The target is a bacterial carboxymuconolactone decarboxylase-like domain-containing protein: MPRIPTPASIEAAPAASQPMLHAVEKQLGVVPNLFRLVSNSPAALEGYLSLSGALAKGRLPAPTRERIALAVAEVNGCNYCLSAHTYLGKNLAKLDDAEMVANRAGSSNDPKAAAAVRFATKIARDRGHIGDEDLSAVRLAGYDDAQIIEIVQHVALNVWTNYVNEVARTEIDFPVVSARRAA

The starting binder is a nanobody (VHH): EVQLVESGGGLVQPGRSLTLSCAASGFNISGEWTGWYRQAPGKQRELVAAIDDKSIAYADSVKGRFTISRDNAKNSIYLQMNSLRPEDTALYYCALMVFRYPNLVISLIDYWGQGTQVTVSS

Here is the predicted structure of the unmutated complex.
Amino acid sequence: MPRIPTPASIEAAPAASQPMLHAVEKQLGVVPNLFRLVSNSPAALEGYLSLSGALAKGRLPAPTRERIALAVAEVNGCNYCLSAHTYLGKNLAKLDDAEMVANRAGSSNDPKAAAAVRFATKIARDRGHIGDEDLSAVRLAGYDDAQIIEIVQHVALNVWTNYVNEVARTEIDFPVVSARRAA
Amino acid sequence: EVQLVESGGGLVQPGRSLTLSCAASGFNISGEWTGWYRQAPGKQRELVAAIDDKSIAYADSVKGRFTISRDNAKNSIYLQMNSLRPEDTALYYCALMVFRYPNLVISLIDYWGQGTQVTVSS
Repeated sequence: MPRIPTPASIEAAPAASQPMLHAVEKQLGVVPNLFRLVSNSPAALEGYLSLSGALAKGRLPAPTRERIALAVAEVNGCNYCLSAHTYLGKNLAKLDDAEMVANRAGSSNDPKAAAAVRFATKIARDRGHIGDEDLSAVRLAGYDDAQIIEIVQHVALNVWTNYVNEVARTEIDFPVVSARRAA
Repeated sequence: EVQLVESGGGLVQPGRSLTLSCAASGFNISGEWTGWYRQAPGKQRELVAAIDDKSIAYADSVKGRFTISRDNAKNSIYLQMNSLRPEDTALYYCALMVFRYPNLVISLIDYWGQGTQVTVSS
């Protein structure tokens, strides 16, 4: 049960959020619960769409953006985000199950993407306190300065959605995927 | 070049009506979200009403008093403001909200007019 109200429909959301929620519905065919929950703040919803939209024009491939999302969601234990990104990774980014398992473990079956995912995982775990060797490794894999900045920004973007979903206990509206637990 | 030009603002007494108009050029507004925002002195800009081909949204503070409409053939947007109150005093902006749908995300580009002043006082 969510701890922050989820508007039951687009019409129940704040007026300033309604055009953006209609845009989400037009793109996805549905309005996922995260978007309806965030719509309580039109400013937060606009900020999310704006940042996501800008990064989508960037230089990281779409599959690698999903790989980073899965890795960060696993680090933060966000079941909503794991569920959503597993669904989107499979259906839109065309990641197979073995690849997504690798991404959640902080790696990838694609050697170049593995460097990005490892880098992103360390950033999320260590709150940006990475070593010079970590930066060197991502550069050696072929990521330039612009791409490195974009990786950092994708980590922050996903941490933000992970936090919203954990704080609000957003109801999962995708096939459920749960973070791995320490034994 | 996308341009939005508002007109119809002015000084009116409480309880009276005004109609605001916005002429868009450089972009076909058909199929897009368009709307009216307002900003009172010292306050943040807020949505008043928005419309696309299928849907209309109104701020709670104006429901029942204001009506948004659109003429796609004239590429123009209108706001009928009835039963005006002093708290409706603001600079009113026409806005065009263009959504683009790259893969997994939604991009918003917005365009703004220069605004038209509405002042409601005795």

Residues are numbered sequentially along each chain, without an antibody numbering scheme. All structures and binding outcomes here are computed, and none is measured experimentally.

The site is helical. One stretch of the target, from A15 to Q27, offers nonpolar side chains such as P19, M20, A23 and V24 among polar ones such as H22 and K26. A second runs from the acidic E46 through the small S52, G53 and A56 to the basic K57, with A62, R65 and L92 completing the main features. The binder's CDR3 loop reaches both stretches, while its W33 in CDR1, L47 in the framework, and S55 and A57 in CDR2 meet the first. Each variant is compared with the parent sequence, meaning the best design up to that point.

The first variant pairs F99I with Y101L in CDR3. The binder's F99 rests on target P19, M20 and A23, and its Y101 lies against target A23, K26 and Q27. Predicted affinity is lower, so the parent stays. The variant cannot be placed reliably on the target, which leaves its contacts unknown. Two branched side chains may cover this helix less well than two broad rings.

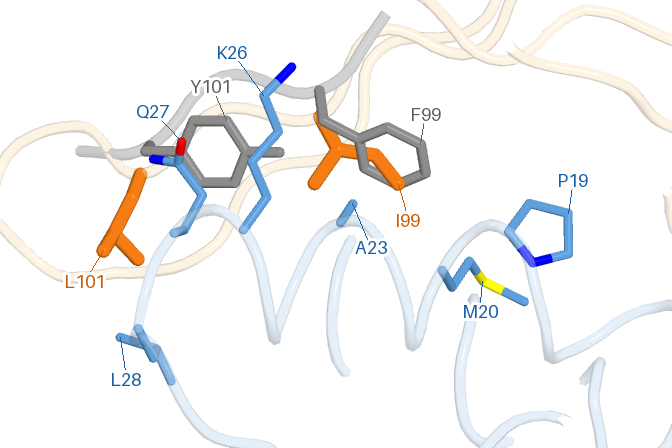
F99I and Y101L near target P19, M20, A23, K26 and Q27, with old side chains in gray, new ones in orange and target residues in blue. Dashes in these pictures mark polar contacts in a single prediction; some don't hold up in repeat predictions, and the text doesn't count them.

Next come W33L, at a tryptophan that touches target P19 and H22, and L104F, at a CDR3 leucine that touches target L92. Together they are expected to hurt. No dependable binding geometry emerges, and the cost could lie in shrinking one side chain, enlarging the other, or both.

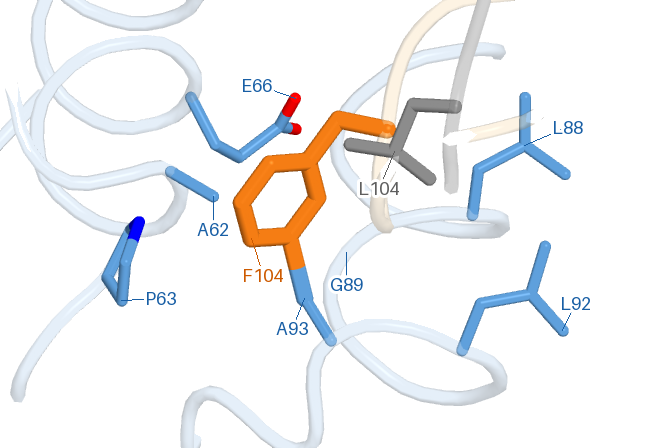
L104F with target A62, E66, L92 and A93.

Y101F removes only the hydroxyl from the tyrosine lying along target A23, K26 and Q27. The mutation is predicted to be damaging. The modelled complex is too uncertain to show why, but the result suggests that a ring alone is not enough beside the polar lysine and glutamine.

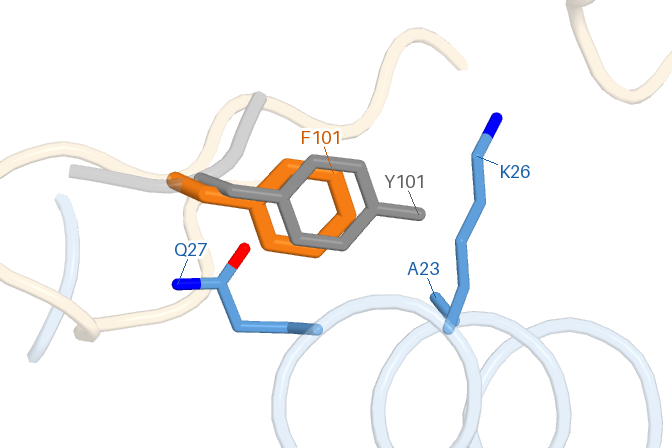
Y101F beside target A23, K26 and Q27.

Y101N puts a short amide where the tyrosine meets those same three residues. This also lowers predicted affinity, and the new contacts are unresolved. Asparagine can form hydrogen bonds, but it probably lacks the reach and surface of tyrosine.

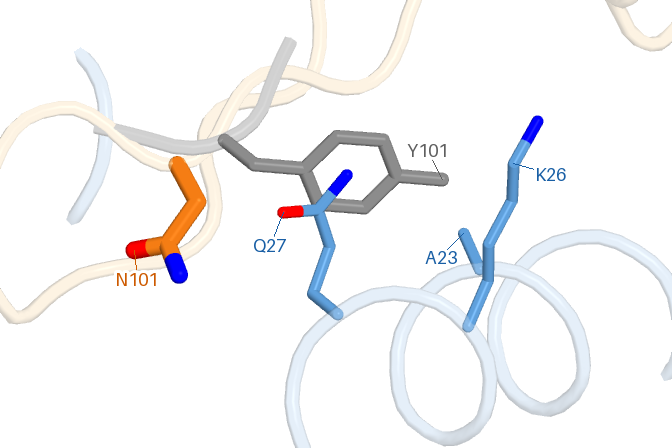
Y101N with target A23, K26 and Q27.

With Y101H, the tyrosine on this patch gives way to a smaller ring that is both aromatic and polar. The change is expected to hurt, and Y101 remains. Again there is no trustworthy structure to inspect, though one reading is that the position needs both the length of tyrosine and its polar tip.

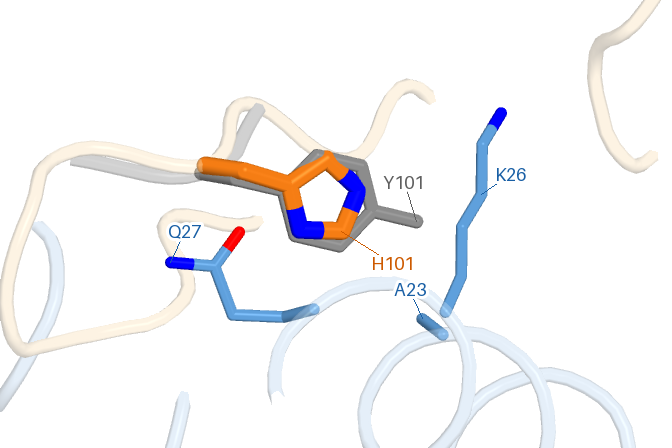
Y101H near target A23, K26 and Q27.

V105L and I106W enlarge two neighbors in CDR3. V105 sits against target S52 and A56, while I106 nestles among target A23, V24, Q27 and L49. The pair has lower predicted affinity and is set aside. Its placement is uncertain, but crowding is a plausible cause, since tryptophan needs much more room than isoleucine.

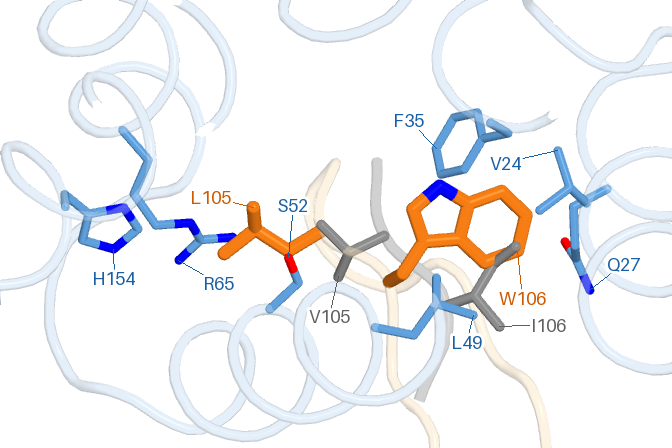
I106W and V105L among target V24, Q27, F35, L49, S52 and R65.

V105A trims the valine facing target S52 and A56 to a single methyl group. Predicted affinity is higher, and this variant becomes the parent sequence. The alanine only grazes target Q27, S52, G53 and A56, so added packing does not explain the gain. A smaller residue may let the rest of the loop settle more comfortably against the helices.

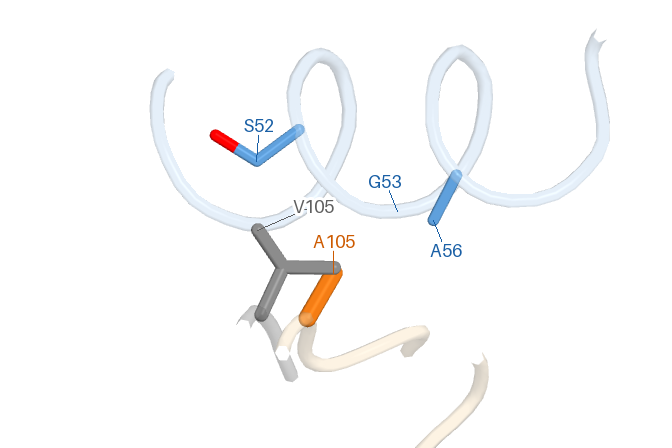
V105A opposite target S52, G53 and A56.

On this parent, Y58D in CDR2 and S107E in CDR3 add two negative charges. Y58 makes only glancing contact with target A15, as S107 does with target G53 and K57. The variant is predicted to be severely damaging, and no reliable complex is obtained. Glutamate might seem a natural partner for K57, but a carboxylate is costly to strip of water unless it is well paired. Losing the tyrosine could matter as well.

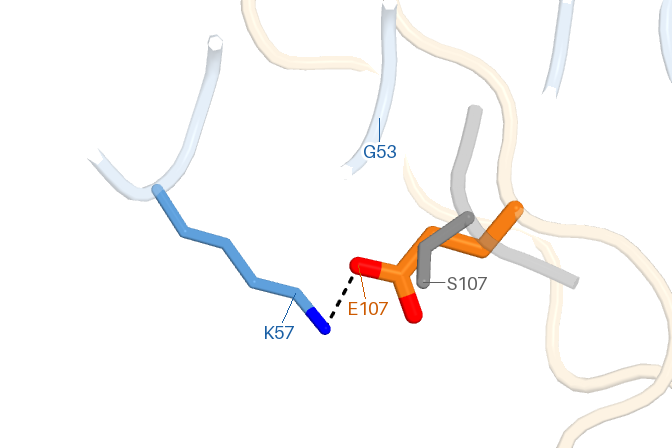
S107E near target G53 and K57.

D110R reverses the charge of a CDR3 aspartate that lies close to target E46, another acid. The mutation is predicted to be advantageous and joins V105A in the parent sequence. The new arginine forms a salt bridge with E46. The likely benefit is twofold, because one mutation removes a repulsion and supplies an attraction.

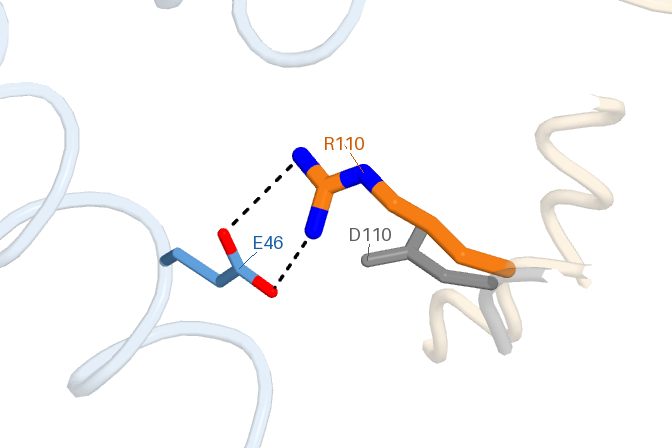
D110R beside target E46.

The next variant combines A57Q with S107E. The binder's A57 contacts target Q18, and its S107 just brushes target K57. Predicted affinity falls sharply, with no clear binding arrangement to examine. Both variants containing S107E fare very poorly, which casts suspicion on the glutamate. It is never tested alone, however, and glutamine may also be too large for position 57.

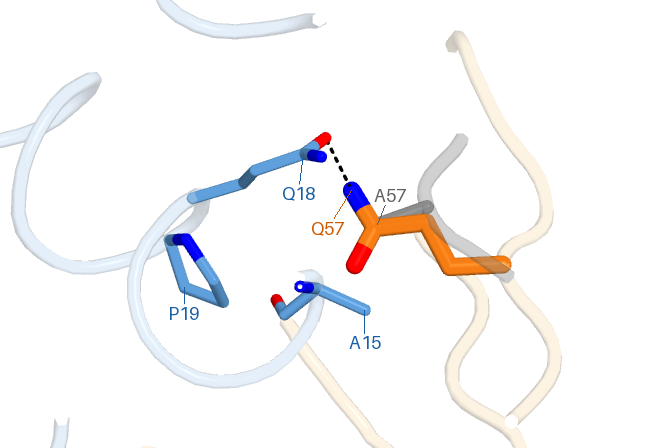
A57Q with target A15, Q18 and P19.

P102R replaces a CDR3 proline that leans on target K57. It is predicted to be tolerated, with no real gain, and is not carried forward. The arginine still contacts K57 but brings a positive charge close to it. Any benefit from the longer side chain may be cancelled by that repulsion.

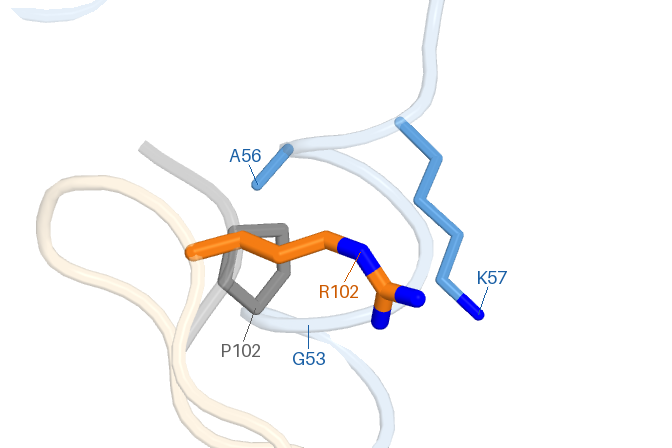
P102R near target G53, A56 and K57.

Y101L now appears by itself, replacing the ring that spans target A23, K26 and Q27. It is expected to hurt badly. Leucine keeps only the contact with Q27. Elsewhere, binder I106 loses its own contact with Q27, while binder L108 gains one with target E46. As with the other replacements at 101, the likely lesson is that tyrosine's full shape matters, perhaps also for positioning the loop.

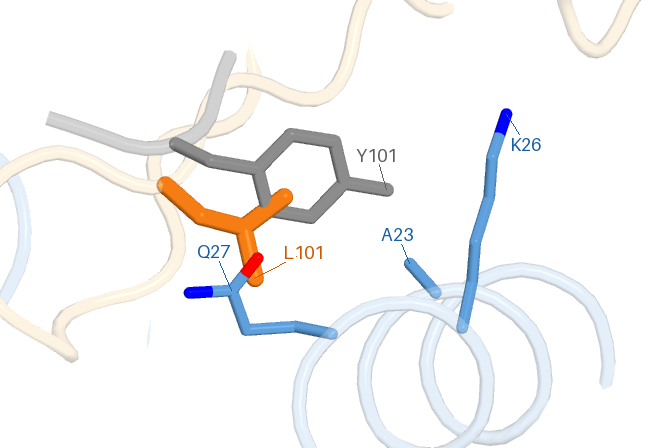
Y101L beside target A23, K26 and Q27.

N103Y puts a large ring at a CDR3 position where asparagine lightly touches target A56, A62 and R65. Predicted affinity is essentially unchanged, so the parent keeps N103. The tyrosine rests against A62, but an alanine may offer too little surface for this to make a difference.

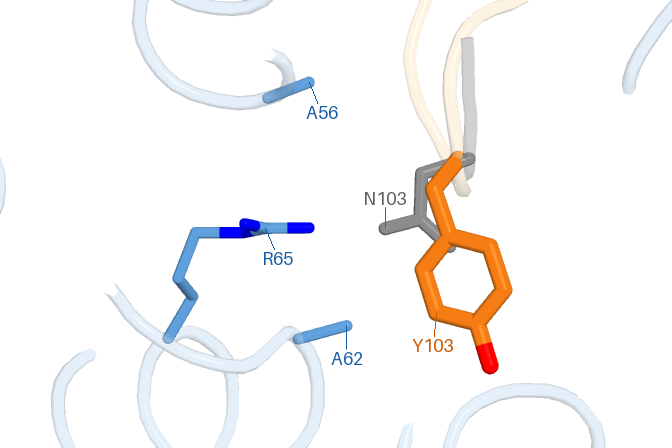
N103Y with target A56, A62 and R65.

S55L and F99I are made together. The binder's S55 touches target H22, and its F99 covers target P19, M20 and A23. This variant has much lower predicted affinity. L55 still meets H22, but I99 reaches only A23. Binder I106 also loses target Q27, while binder L108 picks up target L49. Uncovering P19 and M20 is a likely cause, although neither mutation is isolated.

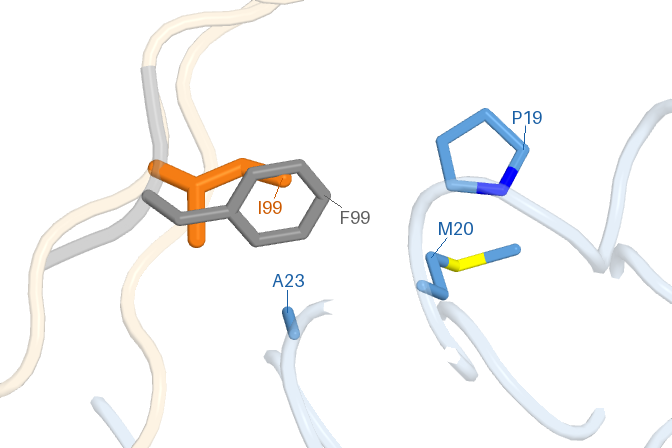
F99I near target P19, M20 and A23.

S55Y and P102M change the serine beside target H22 and the proline against target K57. The combination is expected to help, and both mutations enter the parent sequence. Y55 keeps the contact with H22. M102 lies across target G53, A56 and K57 and makes a backbone hydrogen bond to target Q27, although binder I106 loses touch with target L49. Methionine is flexible and uncharged, so it may cover this shallow surface without the repulsion that arginine brings, while tyrosine may offer the histidine a broader face. The gain cannot be assigned to either mutation alone.

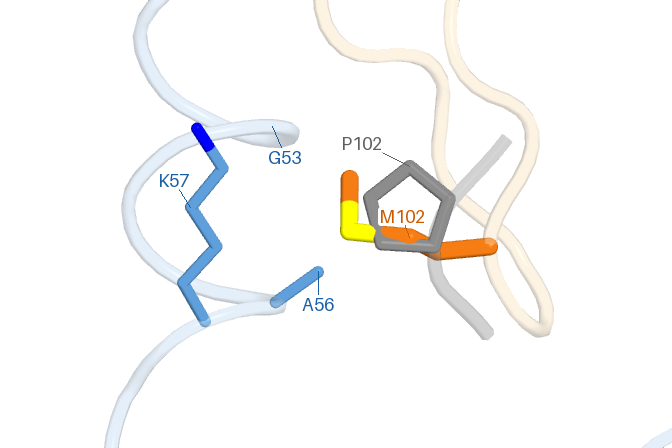
P102M with target G53, A56 and K57.

L108F enlarges a CDR3 leucine that contacts target M20 and E46. The swap is predicted to be neutral, and the leucine stays. Phenylalanine touches the same two residues, which suggests that its extra bulk finds nothing more to grip.

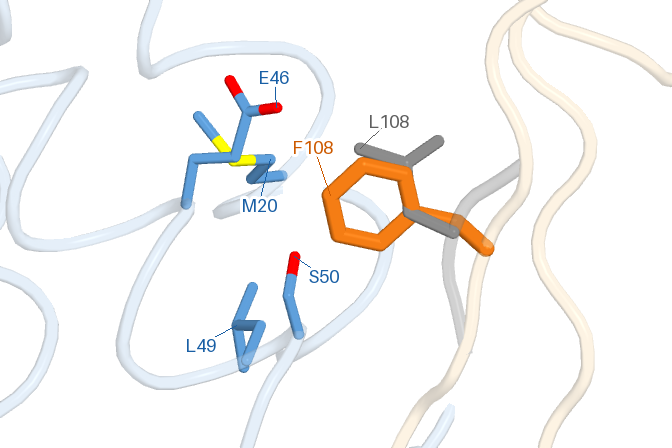
L108F among target M20, E46, L49 and S50.

The best design overall carries S55Y, P102M, V105A and D110R, and its predicted affinity is far higher than that of the starting binder: EVQLVESGGGLVQPGRSLTLSCAASGFNISGEWTGWYRQAPGKQRELVAAIDDKYIAYADSVKGRFTISRDNAKNSIYLQMNSLRPEDTALYYCALMVFRYMNLAISLIRYWGQGTQVTVSS

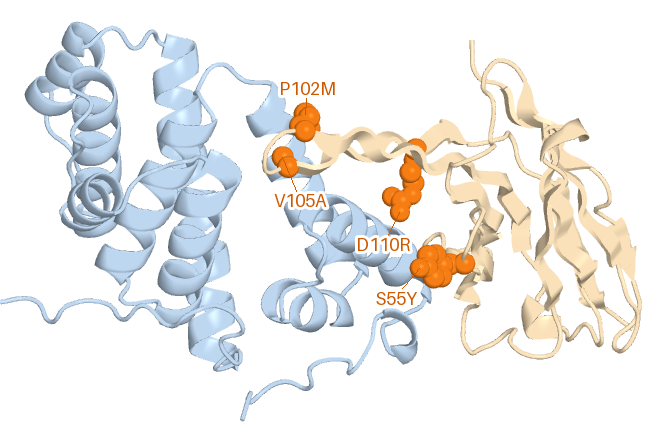
The whole final complex, with the target in pale blue, the binder in pale orange and side chains that differ from the start as orange spheres.

The final interface is modelled with confidence, and CDR3 carries most of it. The predictions favor aromatic side chains along the target helix from P19 to Q27. The evidence is strongest for tyrosine at binder position 101, where phenylalanine, histidine, asparagine and leucine all do worse. The binder's F99 over target P19, M20 and A23, W33 against P19 and H22, I106 against A23, V24 and Q27, and L104 against L92 also appear worth keeping, though each is changed only in a pair. Further contacts come from binder L47 on target A15 and A16, binder A57 on Q18, binder L108 on M20 and E46, and a backbone hydrogen bond between binder N103 and target R65.

Around this core, the predictions favor a small side chain at 105, a positive one at 110 to pair with target E46, and methionine at 102 together with tyrosine at 55. Larger rings at 103 and 108 bring no expected benefit, nor does a positive charge at 102 beside target K57. They argue against an acid facing E46, against added bulk at 105 and 106 together, against trading the aromatic contacts for smaller branched side chains and, less certainly, against glutamate at 107.